Mutational analysis of a minibinder against a SocA-like Panacea domain

The target, a bacterial antitoxin SocA-like Panacea domain-containing protein, posed a problem of mixed chemistry. On its surface, charged side chains lay beside aromatic and aliphatic ones, so a binder would have to cover nonpolar groups without cutting polar ones off from water or hydrogen-bonding partners.

Target sequence: MILDHSREKLFNAIIYFATNTHKCGKVKLFKLLYFFDFMHFSETGRSVTGLTYYAWKMGPVPADLSPELIPQGSTELSKHLSIEKIPTGYDKEMVKFVPKHEFNEGVFSKRELCILKSLAEEYQNSAAQEMIEATHLENQPWHRIWEVEGRKQQEIPYLLALKSQEAEEMEKTINENKNAWAEFFDQ

Starting binder sequence: MKKARKFIDFLLRMADKSIKNPRLPDYQADEFLEIVGKFLKKKKKGKDDRKIKKLLQRGDEFKKEWRNSPDHKKVLKFFIKFVKVVIDFLLKLA

Modelled complex:
């Protein structure tokens, strides 16, 4: 059977980043996942995790994942991770992601592993503020939505990871495939 | 029958676009596997079930090959090979 294991890939990516980067809390994790998905999209036209990212003031946020990252989490997430609150002195939400099992590299392609490992290495010691600043750079899709277009709290389209000419061609292809899916399977 | 022929025509267009555009083989290979997989599951019948299961298993093997290749030209080679296998199977099924 041909399956897409985006959720398994997501949980193992979280395990990898939590294990291989320092102080990987919620803010740092979201930025690492954003880079993972958008870099992979820029090379292949597909994300890895399937998450949708939104342009918030503090950087890209995967809105569907964010509510799962609490100590009581989802049943599915709790099979892979424990989520512990870190004392911050005040009401700031600081969490630690504690793996329940070893990283399973077998769920990833060679390309996905290459990107995942490169990100963990590059940002191993980066603080949350440095991760935020990295996502705010002028060449980032976040910047296009938040700063240039002023569309705050709106979706950051994956197509922004591509140059304009490539994005146009890819969009046409994506739409043709969507129409085929609708024609042959949806009603 | 007309739906199967339209589906084969679509698969051929996917292949043609991938030949003409170096980035598209990576994207289209994954799309091809997903859409073909769903189409074959809907056509599942007792007699053909074993053949369909084997074809889907070959698809998973090809998926591992092209997802583990950083080279777009190598991805295209595997993609086109599998497209031919799938189209031949679909023509015999109809």
């Amino acid at each position: 059977m041909i399956l897409d294991h985006s959720r398994e890939k997501l949980f193992n990516a979280i395990i990898y980043f939590a294990t291989n980067t320092h102080k990987c809390g919620k803010v740092k994790l979201f930025k690492l996942l954003y880079f993972f998905d958008f870099m992979h999209f820029s090379e292949t036209g597909r994300s890895v995790t399937g998450l949708t990212y939104y342009a918030w003031k503090m950087g890209p946020v995967p809105a569907d994942l964010s509510p799962e990252l609490i100590p009581q989490g989802s049943t599915e997430l709790s099979k892979h991770l424990s989520i512990e609150k870190i004392p911050t002195g005040y009401d700031k939400e600081m969490v630690k992601f504690v793996p329940k099992h070893e990283f399973n590299e077998g769920v990833f392609s060679k390309r996905e592993l290459c990107i995942l490992k490169s990100l963990a290495e590059e940002y191993q010691n980066s603080a949350a503020q440095e991760m935020i600043e990295a996502t705010h750079l002028e060449n980032q899709p976040w910047h296009r939505i938040w700063e240039v277009e002023g569309r705050k709290q709106q979706e950051i389209p994956y197509l922004l990871a591509l140059k304009s000419q490539e994005a146009e061609e890819m969009e046409k292809t994506i739409n043709e495939n969507k129409n085929a899916w609708a024609e042959f399977f949806d009603q | 029958m007309k739906k199967a022929r339209k589906f084969i025509d679509f698969l051929l267009r996917m292949a043609d676009k991938s030949i003409k555009n170096p980035r598209l083989p990576d994207y289209q290979a994954d799309e091809f596997l997903e859409i073909v997989g769903k189409f074959l599951k809907k056509k599942k019948k007792g007699k053909d079930d074993r053949k369909i299961k084997k074809l889907l298993q070959r698809g998973d093997e090809f998926k591992k090959e092209w997802r583990n290749s950083p080279d777009h030209k190598k991805v295209l080679k595997f993609f086109i090979k599998f497209v031919k296998v799938v189209i031949d199977f679909l023509l015999k099924l109809a």

All structures and binding outcomes described here came from computational prediction, and none was measured. The 94-residue starting binder could not be placed reliably on the target. Each mutant was built from, and compared with, the best design up to that point, called the current lead. Mutations always refer to the binder, and contact partners to the target.

1. K38→E + P70→T was predicted to be helpful and became the current lead. The binder now took up a defined position. E38, in helix 2, lay against target W181 and F185, while loop residue T70 rested on K110 and R111 and hydrogen-bonded to R111 through the backbone. Replacing proline frees a backbone NH, which may have helped, but the two contributions were not separated.

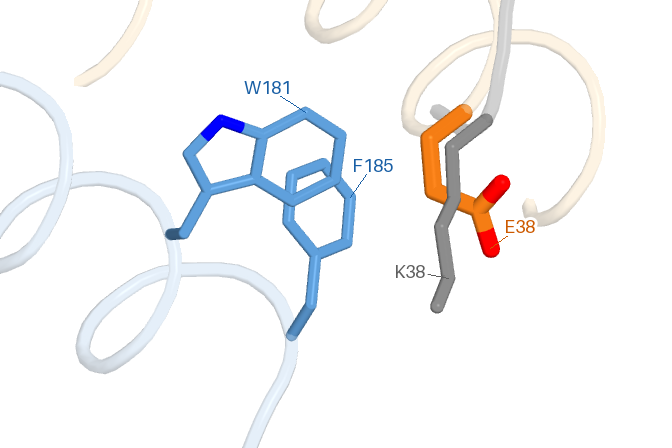
K38→E beside target W181 and F185, with the old side chain gray, the new one orange and target residues blue. Dashes in these pictures mark polar contacts in a single prediction; some don't hold up in repeat predictions, and the text doesn't count them.

2. R23→K + D60→K was predicted to be harmful and was discarded. Loop residue R23 had hydrogen-bonded to the target's S42 backbone, touched E43 and formed a salt bridge with E166, whereas D60 in helix 3 had no lasting partner. The mutant's placement was uncertain. Lysine kept the charge at 23 but perhaps could not replace arginine's broad array of hydrogen-bond donors.

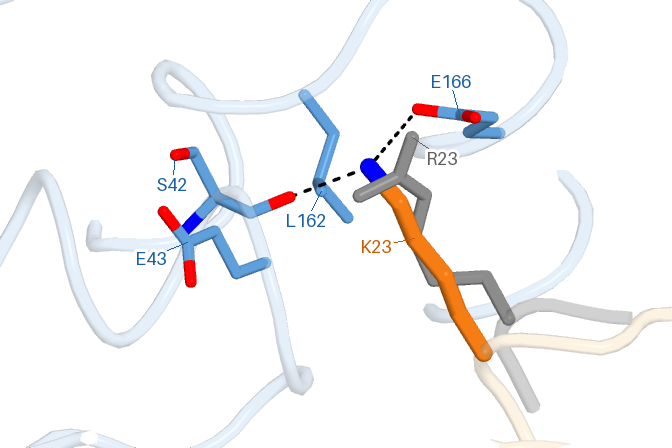
R23→K near target S42, E43, L162 and E166.

3. For F10→Y + R23→Y, the predicted effect was severely harmful, and the current lead stood. No dependable binding arrangement remained. F10, in helix 1, had lain against target N177, A180 and F184, where an added hydroxyl might fit poorly. Tyrosine at 23 also removed the charge that paired with E166. Either mutation could have been responsible.

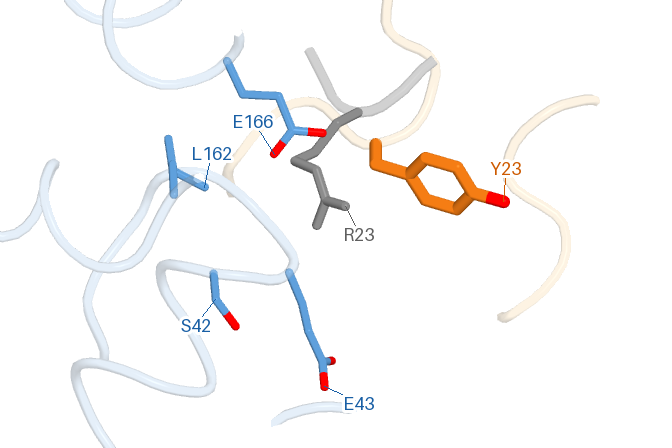
R23→Y overlaid on the earlier design's pose, with target S42, E43, L162 and E166.

4. R67→S + T70→W was also predicted to be harmful and was dropped. R67, in helix 3, had hydrogen-bonded to the target's backbone at V107 and K110, touched S109 and paired with E112, despite the like charge of K9 nearby. The mutant could not be positioned reliably. Serine probably lacked the reach, and tryptophan may have crowded the spot T70 occupied against K110 and R111.

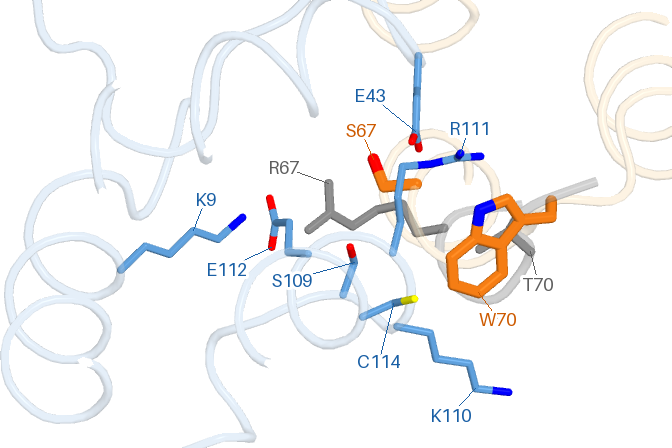
R67→S + T70→W near target S109, K110, R111 and E112.

5. Y27→V + E31→Q, both in helix 2, gave a harmful prediction and was not kept. Y27 had spanned target R46, M170, T173 and I174, with a hydrogen bond to N177 and a backbone bond to T44. E31 had engaged N177 and formed a salt bridge with R46. Losing both a large ring and a negative charge plausibly explained why the modelled complex became uncertain.

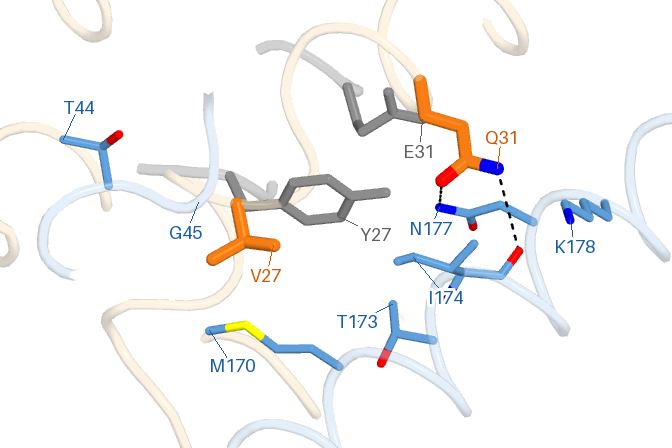
Y27→V + E31→Q near target T44, M170, I174 and N177.

6. Q57→K + H72→K was predicted to be harmful, leaving the current lead in place. Q57, in helix 3, had no persistent partner, while H72, in helix 4, had hydrogen-bonded to the target's E43 backbone. The mutant had no well-defined placement. Because lysine can also donate such a bond, the contacts offered no clear explanation.

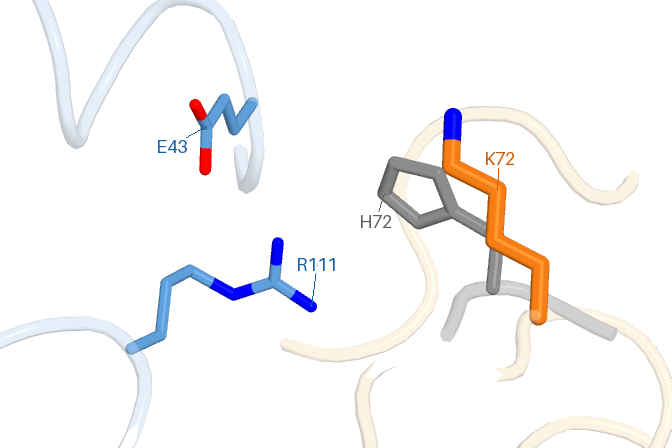
H72→K beside target E43 and R111.

7. Prediction rated I35→F + K42→R as helpful, and both helix 2 mutations were carried forward. F35 kept isoleucine's contacts with target A180, W181 and F185 and added N177. R42 stayed against F185 and gained a hydrogen bond to its backbone, and binder F7 also reached F185. Fuller coverage of this aromatic patch apparently outweighed lost contacts at binder Y27 and E31, including Y27's bonds to T44 and N177.

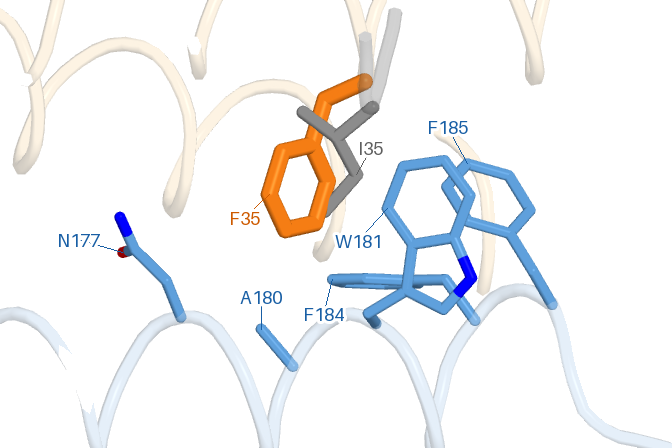
I35→F among target N177, A180, W181, F184 and F185.

8. K17→R + S69→T was predicted to be helpful and became the current lead. In helix 1, R17 preserved the salt bridge with target E176 but rested against T173, to which lysine had hydrogen-bonded. Loop residue 69 only grazed K110 and R111 in either form. These small differences did not account for the gain.

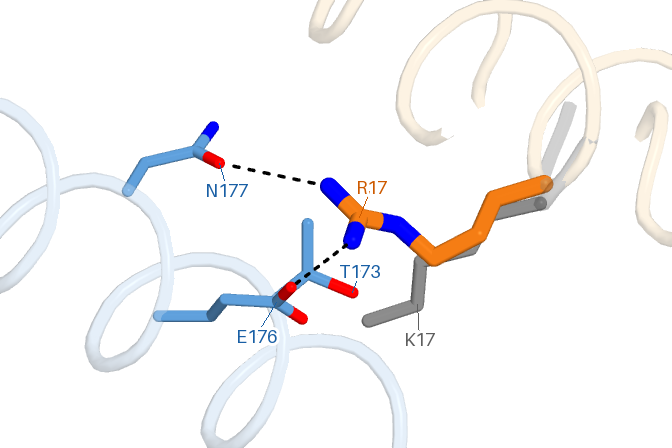
K17→R near target T173, E176 and N177.

9. A strongly harmful effect was predicted for K6→R + D26→G, which was rejected. R6, in helix 1, reproduced lysine's contacts with target E183 and F184. G26, in helix 2, lost the salt bridge with R111 and most of its contact with T44. Binder R67 and T70 also lost backbone bonds to K110 and R111, respectively. Glycine, which lacks a side chain and tends to loosen helices, was the likelier cause.

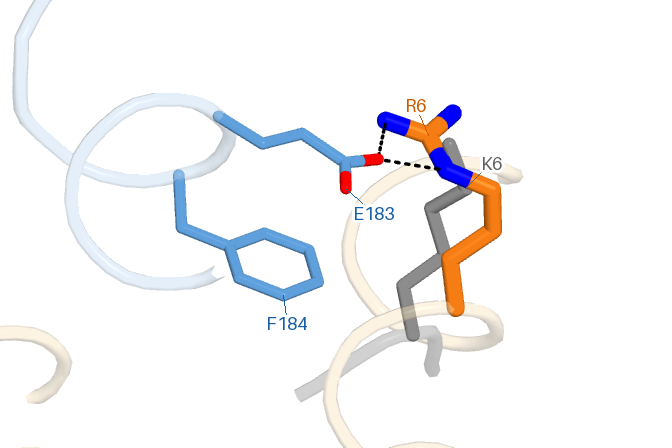
K6→R beside target E183 and F184.

10. D26→Q + D30→Q was predicted to be harmless, with no gain, and was not adopted. The glutamines still lay against target T44 and R46, respectively, but the salt bridges from 26 to R111 and from 30 to R46 disappeared. Both ion pairs therefore seemed dispensable when side-chain contact remained, perhaps because water competes well for exposed charges.

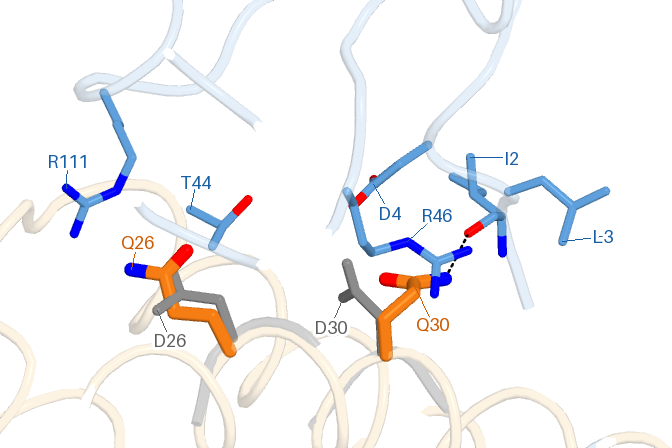
D26→Q + D30→Q near target T44, R46 and R111.

11. Q28→P + R67→W was predicted to be very harmful and was discarded. Q28 had hydrogen-bonded to target N177, and R67 to the backbone of V107, F108 and K110. No trustworthy placement survived. Proline could have distorted helix 2, and tryptophan could hardly supply arginine's multiple donors, so both mutations were suspect.

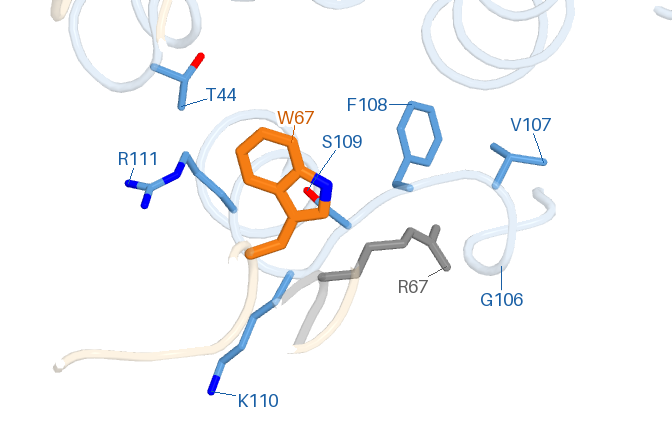
R67→W overlaid on the earlier design's pose, with target V107, F108, S109 and K110.

12. L24→F + D26→E + H72→K was predicted to be helpful, and all three entered the current lead. Loop residue L24 had touched only target M170, whereas F24 also covered E43, T44, G45 and L162, a plausible source of the gain. E26 retained the contacts with T44 and R111. K72 kept the bond to the E43 backbone but traded a hydrogen bond with R111 for a nearby like charge, so this mutation, also present in mutant 6, was at least tolerated here. Binder Y27 regained its bond to N177 as Q28 lost its own.

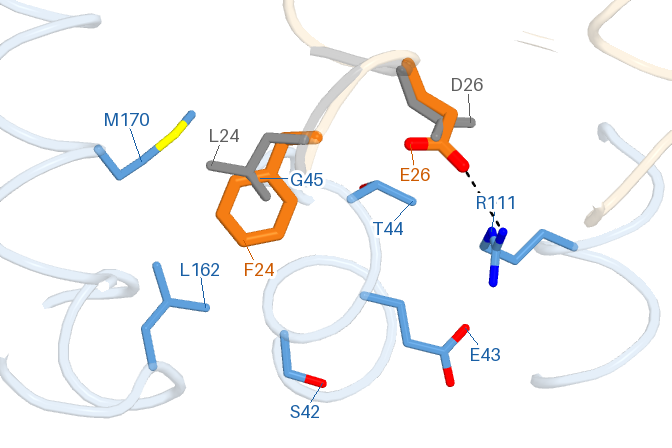
L24→F + D26→E near target T44, G45, R111, L162 and M170.

13. The prediction for E34→L + R42→V was harmless, and the current lead was retained. Position 34, in helix 2, had only marginal contacts before and after. V42 gave up arginine's hydrogen bond and contact with target F185, and binder Y27 lost its contacts with I174 and N177. That these losses mattered so little suggested that R42 was not essential.

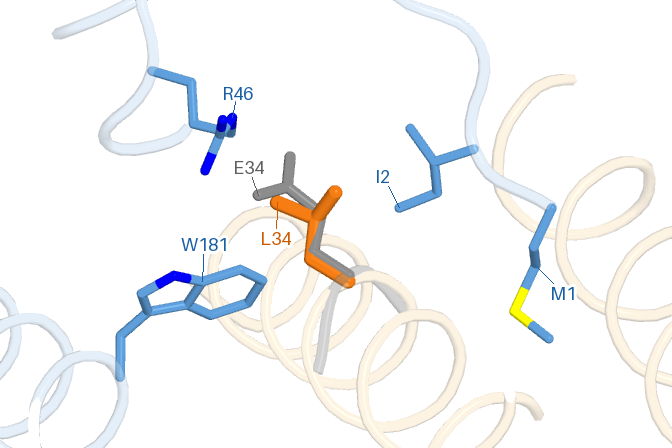
E34→L near target M1, I2, R46 and W181.

14. F35→W + R67→N was predicted to be highly harmful and was not kept. W35 still met target N177, W181 and F185 but lost A180. N67 merely brushed S109 and K110, forfeiting arginine's bonds to the backbone of G106, V107, F108 and K110. Binder N21, R23 and E31 lost contacts too. The shorter side chain at 67 was a likely contributor, although the larger ring may also have shifted the binder.

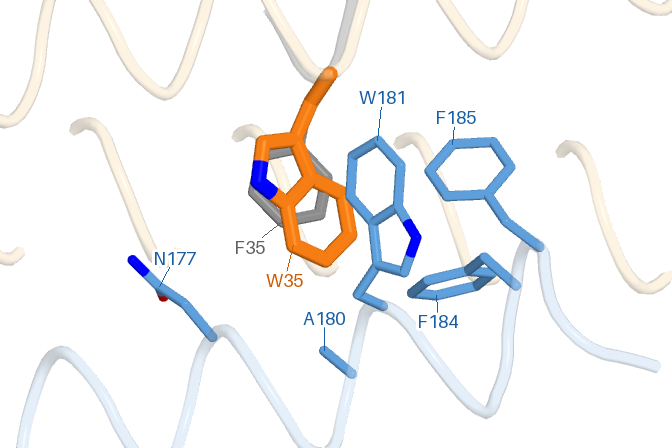
F35→W among target N177, A180, W181, F184 and F185.

15. With Q28→H + D30→A, the predicted effect was helpful, and the mutant became the current lead. H28 only skimmed target T173, while A30 stayed against R46 without the salt bridge. Binder Y27 recovered its backbone bond to T44 and gained contact with G45, although R23 lay less closely against E166. Alanine, small and favorable in helices, may have let helix 2 settle closer, but neither mutation was tested alone.

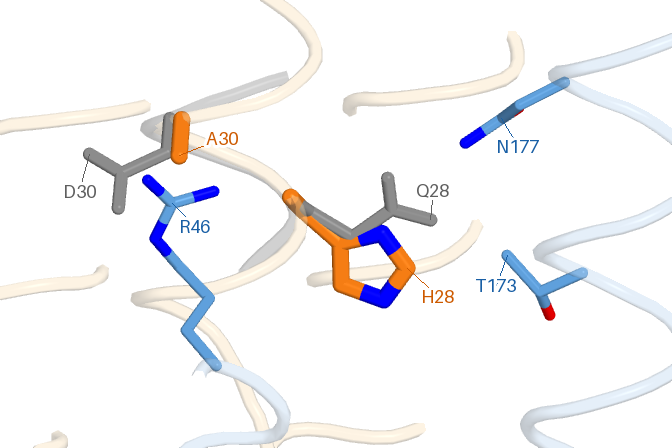
Q28→H + D30→A near target R46, T173 and N177.

16. F7→L + E34→K + L56→F was predicted to be harmless and was not carried forward. L7, in helix 1, kept target F184 but lost F185, and F56, in helix 3, lost leucine's contact with M1. Meanwhile K34 settled against W181 and binder F35 reached F184. Gains and losses may have cancelled.

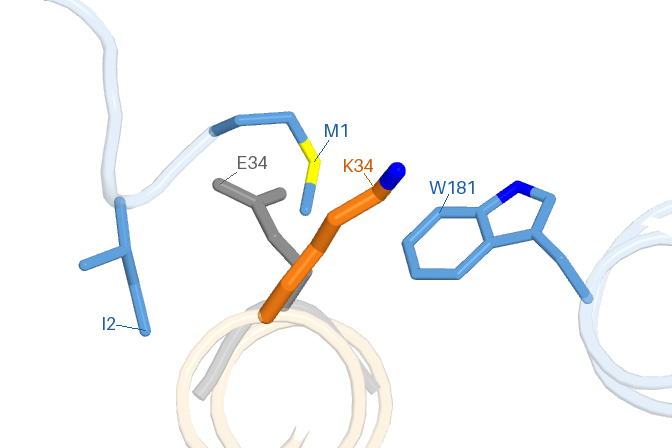
E34→K near target M1, I2 and W181.

17. F10→L + E26→M + G37→P was predicted to be severely harmful and was rejected. L10 exchanged target N177 for W181, M26 touched T44 and R111 without a salt bridge, and P37 lost glycine's faint contact with M1. Binder F7 and M14 moved onto W181 and R13 paired with E176, while R23 and F24 lost their hold on E43. This suggested a shifted binder, possibly because proline disrupted helix 2. Charge loss at 26 was a weaker explanation, given mutant 10.

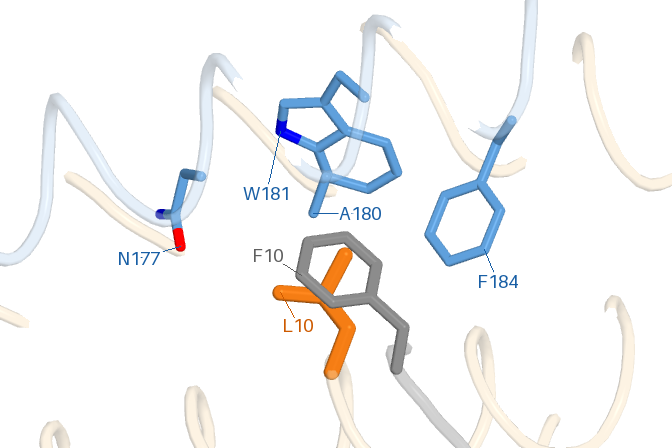
F10→L among target N177, A180, W181 and F184.

18. K3→E + E38→D + K72→M produced a strongly harmful prediction and was discarded. Position 3, in helix 1, remained peripheral. The shorter D38 kept target W181 but lost F185. M72 touched T44 and removed the like charge near R111, but lost the bond to the E43 backbone. Binder R23 and R42 also lost their bonds to the backbone of E43 and F185, respectively. Weakening in both regions may have combined.

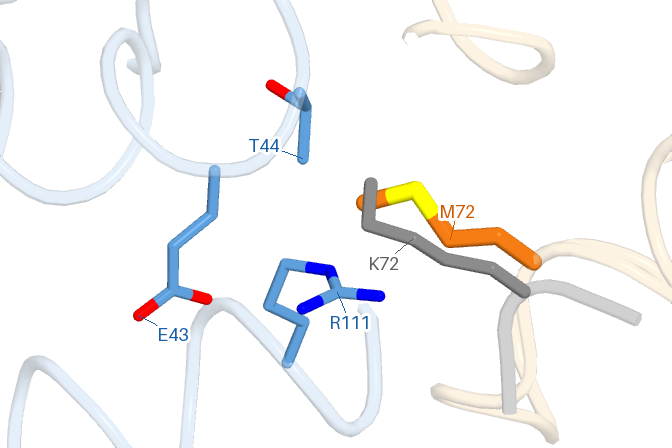
K72→M near target E43, T44 and R111.

The best design overall was mutant 15, which accumulated the mutations of mutants 1, 7, 8, 12 and 15. Its predicted binding was far better than that of the starting binder, and its interface was modelled with confidence.

Final binder sequence: MKKARKFIDFLLRMADRSIKNPRFPEYHAAEFLEFVGEFLKRKKKGKDDRKIKKLLQRGDEFKKEWRNTTDKKKVLKFFIKFVKVVIDFLLKLA

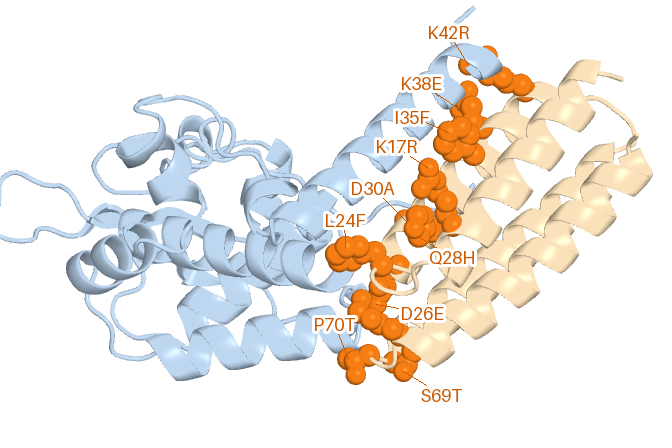
The whole final complex, with the target pale blue, the binder pale orange and side chains that differ from the start shown as orange spheres.

The predictions favored a binder that covered two nonpolar patches and supplied hydrogen bonds to the target's backbone, although paired and triple mutations left individual contributions uncertain. On the patch formed by target A180, W181, F184 and F185, they favored phenylalanine at binder positions 10 and 35 and the reach of glutamate at 38, supported by F7 and F39. Around target T44, G45, L162, M170 and I174, they favored aromatic rings at binder 24 and 27, with a small alanine at 30.

Among polar contacts, the predictions favored arginine at binder 23, facing target E166 and the S42 and E43 backbone, and at 67, facing the backbone of G106 to F108. Every mutant that replaced either arginine fared worse. Threonine at 70, a hydrogen-bond donor at 72, arginine at 17 opposite target E176 and glutamate at 31 beside target N177 completed the favored pattern. Binder positions 34 and 42 appeared permissive, as did loss of charge at 26 and 30. The changes to avoid, according to these predictions, were new proline or glycine residues in helix 2, replacement of the two key arginines, and shortening the side chains at binder 27 and 38.